# Reviewing a nanobody against a DUF3764 domain-containing protein

The binder, a nanobody, covered a surface of a DUF3764 domain-containing protein where a helical stretch lies beside a loop and a strand. That surface offered exposed hydrophobic side chains, several charged ones, and backbone groups free to form hydrogen bonds. All structures and effects described here are unverified predictions from a structural model.

Target sequence: MAVTFVVNYEVKDFNIWKERFESNSENRDKAGIKATPYREIQDSNKVYVIGQAPSVEILQGMFGNPKFVELMKQAGVISEPNVVLLQNS

Starting nanobody: QVQLVESGGGLVQAGGSLRLSCAASGRTESILYMGWFRQAPGKERDIVAAISSSGDTPYYADSVKGRFTISRDNAKNTVYLQMNSLKPEDTAVYYCNAYLFLGRPQRLGDSWGQGTQVTVSS

Modelled complex:
Amino acid sequence: MAVTFVVNYEVKDFNIWKERFESNSENRDKAGIKATPYREIQDSNKVYVIGQAPSVEILQGMFGNPKFVELMKQAGVISEPNVVLLQNS
Amino acid sequence: QVQLVESGGGLVQAGGSLRLSCAASGRTESILYMGWFRQAPGKERDIVAAISSSGDTPYYADSVKGRFTISRDNAKNTVYLQMNSLKPEDTAVYYCNAYLFLGRPQRLGDSWGQGTQVTVSS
């Protein structure tokens, strides 16, 4: 069942993080994951990624990929991500 | 709440082998992957190897590929790192790591063991 997700965290520098996020688009495409980055209006280093995955299992496979986690930390993610999973109403 | 207990470190000559173990206890159902990181003096902690809870595909840093093997015993919630053909540059404190959901609200984060010293003499 397709899932909508909202993930948020803090980054050291949004512009550096966004460049890295965009460079990872091929890996998301291979998994069928669509994701759009946003930033808080009043705090440009608080990032929200909103998107869709074909299933919870596919999304958890990305979160559970150690290479992906290390790439995000290297992109400047400095807080523990909060995760909200949503279904169609 | 996950507790990680490492064992198996020590002193070994170059070319030798060691096997590290890490037992996980507590809320282990939240674990997405377990692995090993290492930290040499004055360096940042770097990933060495990791394996997902399913055990399907291990990950290795380039510097250890072909020499180190990570494996998992799901019945014991334990991961192992077999380290062969050890080199002096492998000298570091090795930390067991788990990446997991941490609570409510749901967060993704790391849990760490206390570390075990591996020293490879030339």

Residues are numbered sequentially along each chain, not by an antibody numbering scheme.

In the starting model, the binder's Leu32 and Tyr33 (CDR1) covered target Phe63 to Pro66, and Ala50 and Tyr59 (CDR2) met target Pro66 and Lys67. Framework Ile47 rested against target Glu70. CDR3 ran along target Glu80 to Val83 and also reached Phe63, Val69 and Lys73. Each variant was built on the incumbent, the best design up to that point, and compared with it.

## Pro105 to Thr

Changing Pro105 to Thr left predicted affinity about as it was. This CDR3 proline had only grazed target Asn82, and the threonine made no lasting contact. Elsewhere, binder Leu32 lost its packing on target Phe63. Neither the proline's rigid ring nor its slight contact seemed essential, and the starting design remained the incumbent.

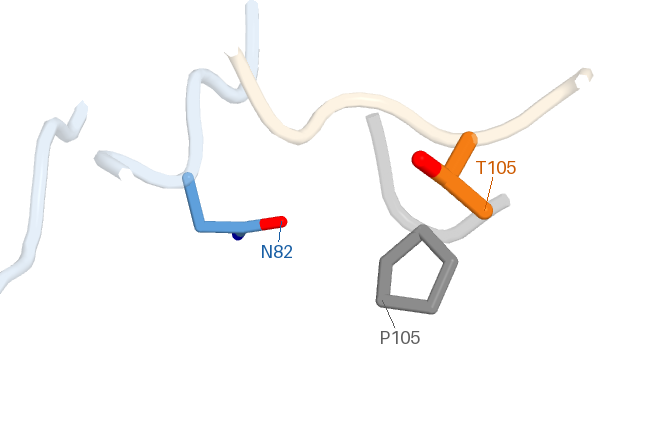
Pro105 to Thr near target Asn82, with the old side chain in gray, the new one in orange and target residues in blue. Dashes in these pictures mark polar contacts in a single prediction; only those that persist from model to model count as bonds in the text.

## Tyr33 to Arg

The Tyr33 to Arg variant looked like neither a better nor a worse binder in the model, and was not kept. The tyrosine had lain against target Gly64, Asn65, Pro66 and Val69. Arginine kept all but Asn65, probably because its long aliphatic stem can stand in for a ring. Binder Leu32 gained packing on target Gln60, and the salt bridge to target Lys73 passed from binder Asp110 to Asp46.

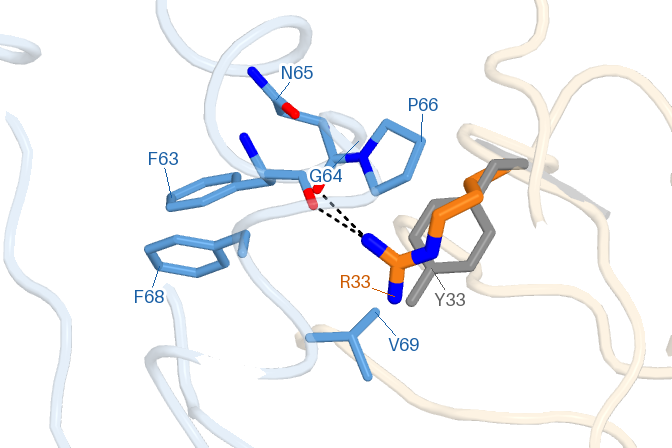
Tyr33 to Arg beside target Phe63, Gly64, Asn65, Pro66, Phe68 and Val69.

## Tyr33 to Trp

With Tyr33 to Trp introduced, predicted affinity fell sharply. The tyrosine's packing around target Pro66 gave way to a complex that could not be placed reliably. Since flexible arginine had been accepted, the likely problem was fitting a broad, rigid indole so close to the target backbone.

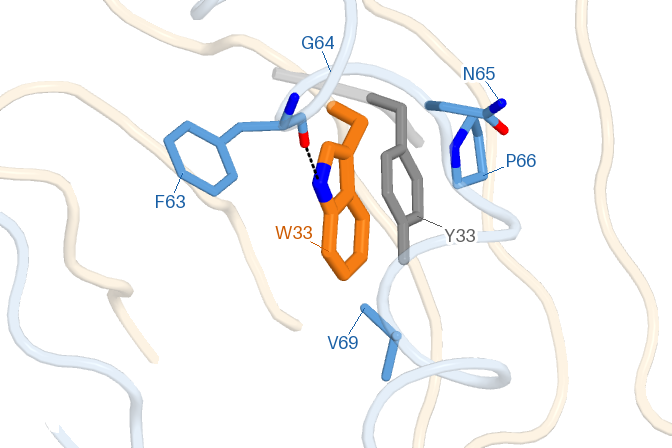
Tyr33 to Trp beside target Phe63, Gly64, Asn65, Pro66 and Val69.

## Tyr99 to Leu

The binder carrying Tyr99 to Leu was predicted to bind far more weakly than the incumbent. This CDR3 tyrosine had packed against target Val69, whereas the leucine variant had no dependable binding mode. Hydrophobicity alone appeared insufficient, perhaps because leucine lacks the reach and flat face of the ring.

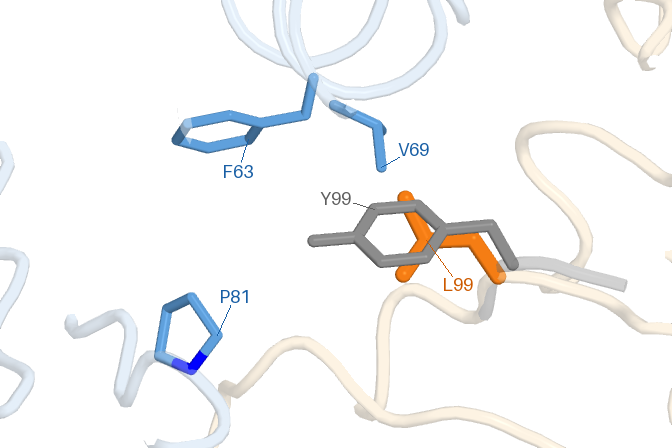
Tyr99 to Leu near target Phe63, Val69 and Pro81.

## Gly103 to Arg

When Gly103 to Arg was modeled, the complex was stabilized. Neither residue at this CDR3 position touched the target consistently, and binder Tyr33 lost its contact with target Asn65, so the contacts did not explain the gain. Replacing glycine may have narrowed the loop's range of shapes. This variant became the incumbent.

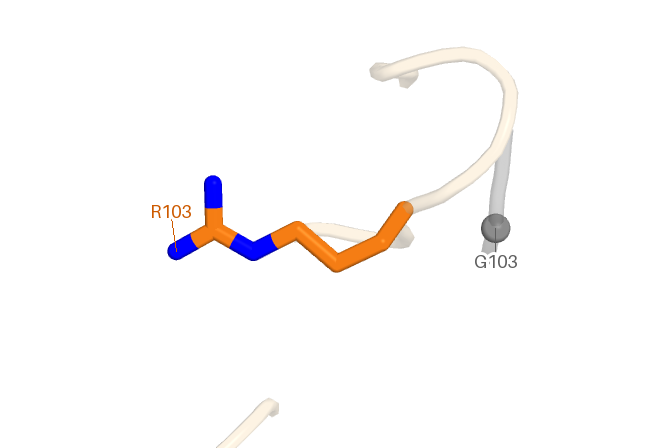
Gly103 to Arg, with no target residue close enough to be drawn.

## Gly109 to Pro

Changing Gly109 to Pro greatly weakened predicted affinity. The glycine had just brushed target Glu80, and with proline the docking became uncertain. The preceding binder residue, Leu108, had formed a backbone hydrogen bond with target Pro81. Proline restricts both its own backbone and that of the residue before it, so it may have disturbed this pairing.

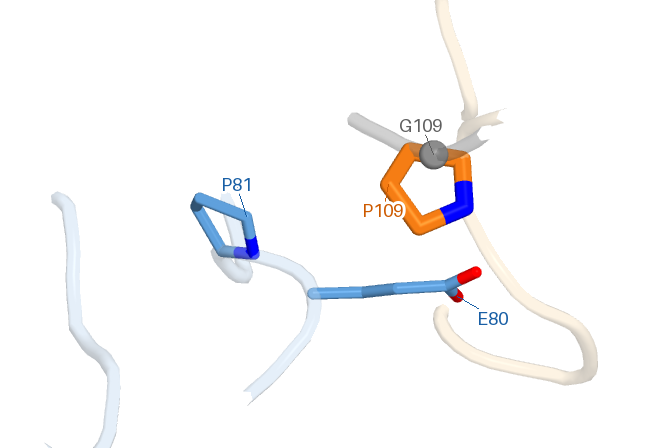
Gly109 to Pro, laid onto the earlier design's pose, near target Glu80 and Pro81.

## Arg107 to Phe

The Arg107 to Phe variant looked like a much worse binder in the model. The CDR3 arginine had formed a salt bridge with target Glu80, and no convincing complex emerged with phenylalanine. A nonpolar ring offers neither charge nor hydrogen-bond donors, which plausibly made it a poor neighbor for target Glu80 and Asn82.

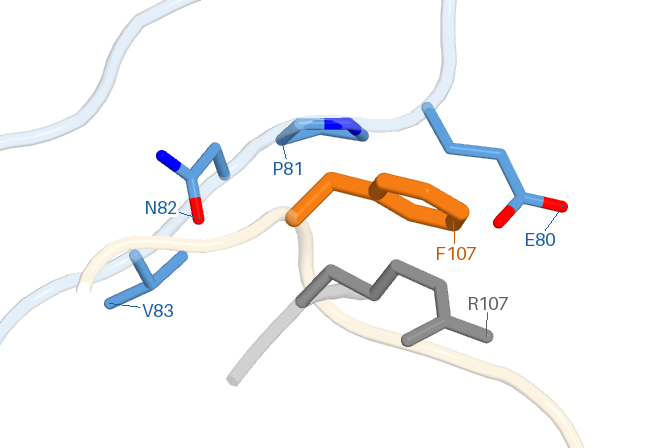
Arg107 to Phe alongside target Glu80, Pro81, Asn82 and Val83.

## Arg107 to Gly

With Arg107 to Gly introduced, computed affinity dropped steeply. The side chain that had paired with target Glu80 was gone, and the binder found no settled position. Glycine cannot crowd the site, so the two substitutions together suggested that the arginine's long, polar side chain was itself contributing.

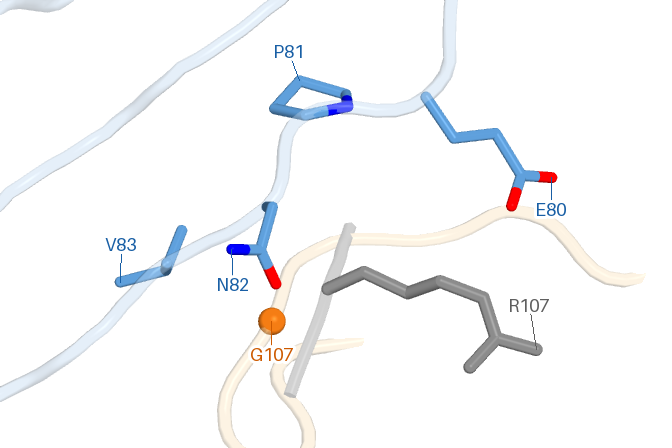
Arg107 to Gly alongside target Glu80, Pro81, Asn82 and Val83.

## Ala50 to Val

The binder with Ala50 to Val was expected to bind much more weakly than the incumbent. The alanine's methyl group had sat against target Pro66, but the valine variant could not be docked with confidence. There was probably too little room for a branched side chain under the proline ring.

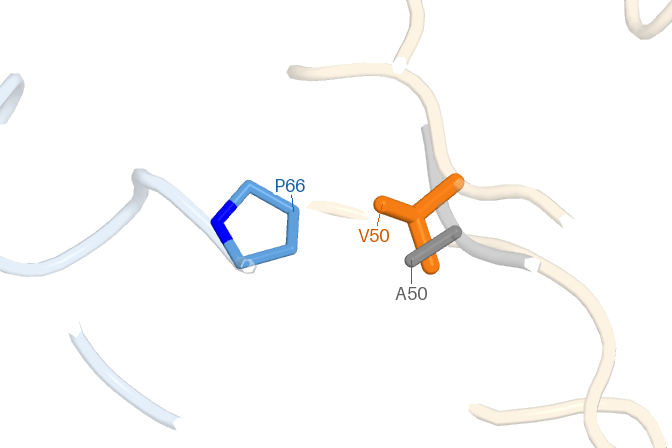
Ala50 to Val next to target Pro66.

## Tyr99 to Asp

When Tyr99 to Asp was modeled, the complex was strongly destabilized. No trustworthy arrangement replaced the one in which tyrosine met target Val69. Aspartate is short and costly to strip of water, so it was presumably ill suited to covering a hydrophobic patch.

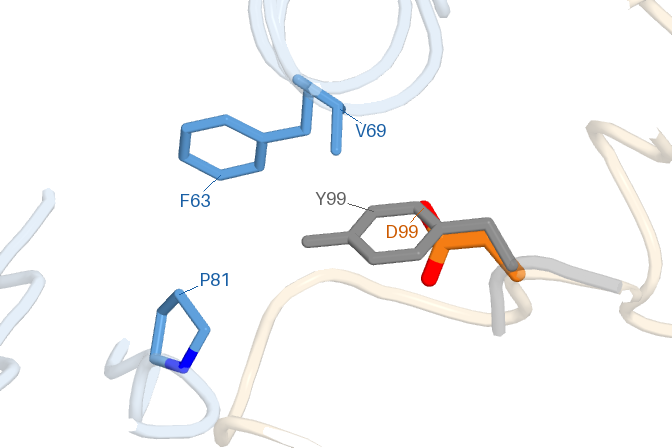
Tyr99 to Asp, laid onto the earlier design's pose, near target Phe63, Val69 and Pro81.

## Ser52 to Thr

Changing Ser52 to Thr improved predicted affinity. The CDR2 serine had lightly touched target Gly64, and threonine brushed both Gly64 and Pro66. Its extra methyl group may have filled a little space while the hydroxyl was retained, though such faint contacts make that explanation tentative. The new incumbent carried Thr52 and Arg103.

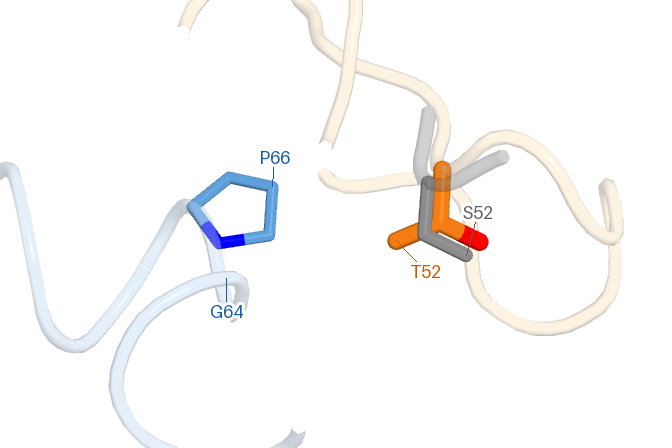
Ser52 to Thr near target Gly64 and Pro66.

## Tyr99 to Arg

The Tyr99 to Arg variant looked like a far poorer binder than the incumbent in the model. The ring that had rested on target Val69 was removed, and the binding mode became unclear. Arginine has ample length, so reach alone was probably not what the position required.

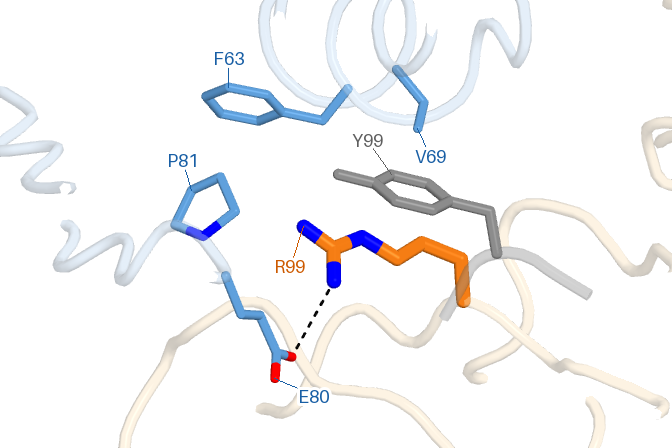
Tyr99 to Arg near target Phe63, Val69, Glu80 and Pro81.

## Gln106 to Gly

With Gln106 to Gly introduced, predicted affinity rose. The CDR3 glutamine had both packed on target Val83 and formed a backbone hydrogen bond with it. Glycine kept only the hydrogen bond, which needs no side chain.

The surrounding loop changed its contacts. Binder Phe101 gained packing on target Phe63, Arg103 formed a hydrogen bond to target Gln60, and Arg107 exchanged its salt bridge with target Glu80 for a hydrogen bond to Asn82. Glycine's small size and backbone freedom may have let CDR3 settle more snugly. The result also implied that Arg107 did not depend on that particular salt bridge. Gly106 joined Thr52 and Arg103 in the incumbent.

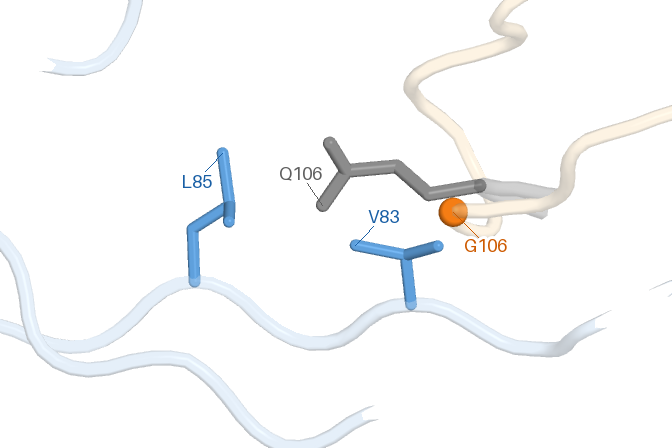
Gln106 to Gly near target Val83 and Leu85.

## Thr57 to Ser

The binder with Thr57 to Ser was predicted to bind about as strongly as the incumbent, and was not retained. Neither side chain at this CDR2 position held a contact with the target. Binder Arg107 switched from target Asn82 back to its salt bridge with Glu80, suggesting that either polar partner would serve.

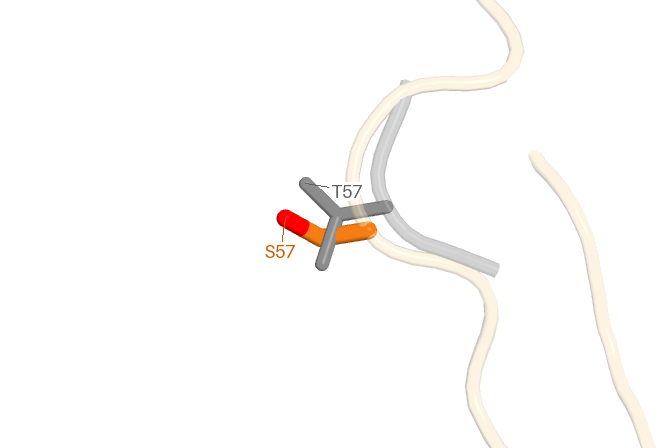
Thr57 to Ser, with no target residue near enough to appear.

## Tyr99 to Arg in the Gly106 background

When Tyr99 to Arg was modeled on the newer incumbent, the complex was greatly destabilized. This time the contacts could be read: the arginine gave up the tyrosine's packing on target Val69 and formed a salt bridge with target Glu80. Binder Asp110 lost its salt bridge to target Lys73 and lay near the like-charged Glu80. Binder Ile47 came away from target Glu70, although Tyr59 gained packing on target Pro66.

The new ion pair apparently could not repay these losses. Together with leucine and aspartate, arginine pointed to a need for tyrosine's shape against Val69.

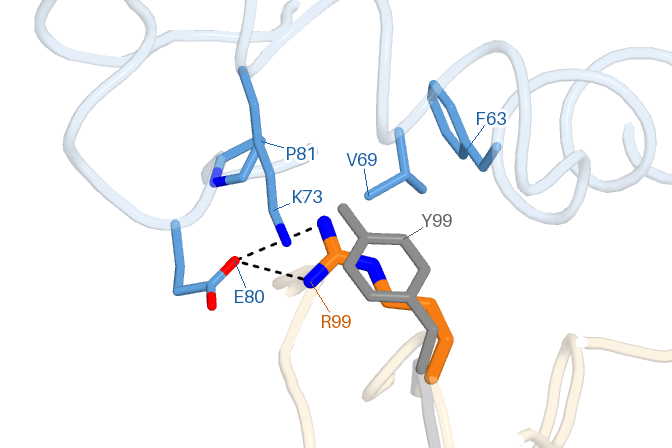
Tyr99 to Arg near target Phe63, Val69, Lys73, Glu80 and Pro81.

## Pro58 to Thr

Changing Pro58 to Thr left predicted affinity essentially unchanged. This CDR2 position made no sustained contact with the target before or after, and the loop seemed not to need the proline's constraint. The incumbent stayed in place.

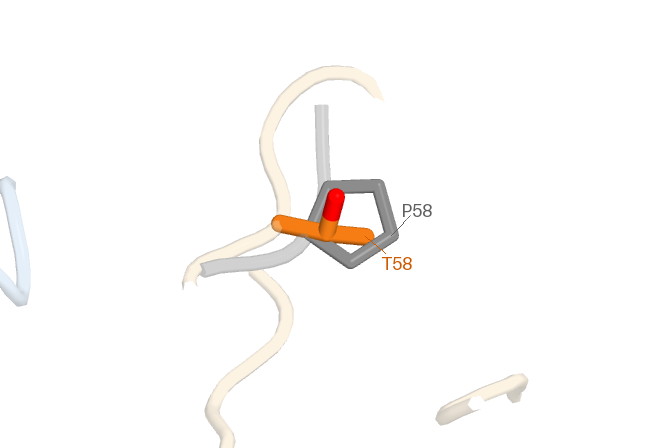
Pro58 to Thr, with no target residue close enough to be shown.

## The final design

The best design combined Ser52 to Thr, Gly103 to Arg and Gln106 to Gly. It was predicted to bind far better than the starting nanobody, and its interface was modeled with confidence.

Final sequence: QVQLVESGGGLVQAGGSLRLSCAASGRTESILYMGWFRQAPGKERDIVAAITSSGDTPYYADSVKGRFTISRDNAKNTVYLQMNSLKPEDTAVYYCNAYLFLRRPGRLGDSWGQGTQVTVSS

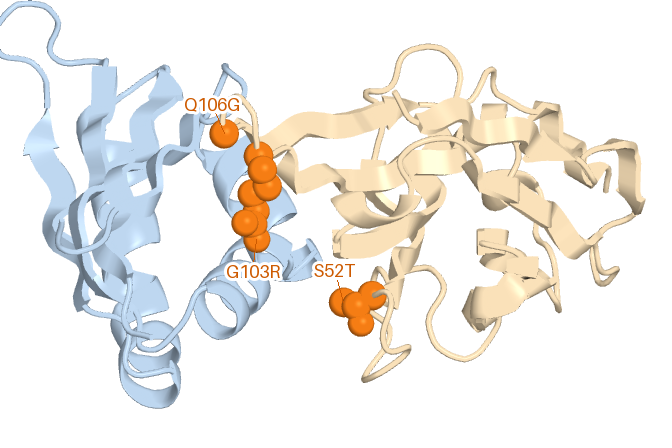
The final complex, with the target in pale blue, the binder in pale orange and side chains that differ from the start as orange spheres.

## What this target wants from a binder

On the helical side, the predictions favored close, well-fitted packing. Target Val69 was best served by binder Tyr99, although no other aromatic residue was tried there. Around target Gly64 and Pro66, the preference was for tyrosine or arginine at binder position 33, a small alanine at 50, and threonine over serine at 52.

Along the loop and strand, the favored design made backbone hydrogen bonds from binder Gly106 to target Val83 and from Leu108 to target Pro81. Between them, Arg107 supplied a long polar side chain for target Glu80 or Asn82. Binder Phe101 and Leu108 covered target Phe63 and Val83, and Asp110 paired with target Lys73, though these three binder residues were never varied. Arginine was favored over glycine at 103, where it reached target Gln60 once Gly106 was present.

The predictions argued against tryptophan at binder position 33, valine at 50 and proline at 109. They also argued against replacing Arg107 with a nonpolar ring or glycine, or trading Tyr99 for an aliphatic or charged residue, even one that gained a salt bridge. Binder positions 57, 58 and 105 accepted the small polar substitutions tried, with no predicted benefit.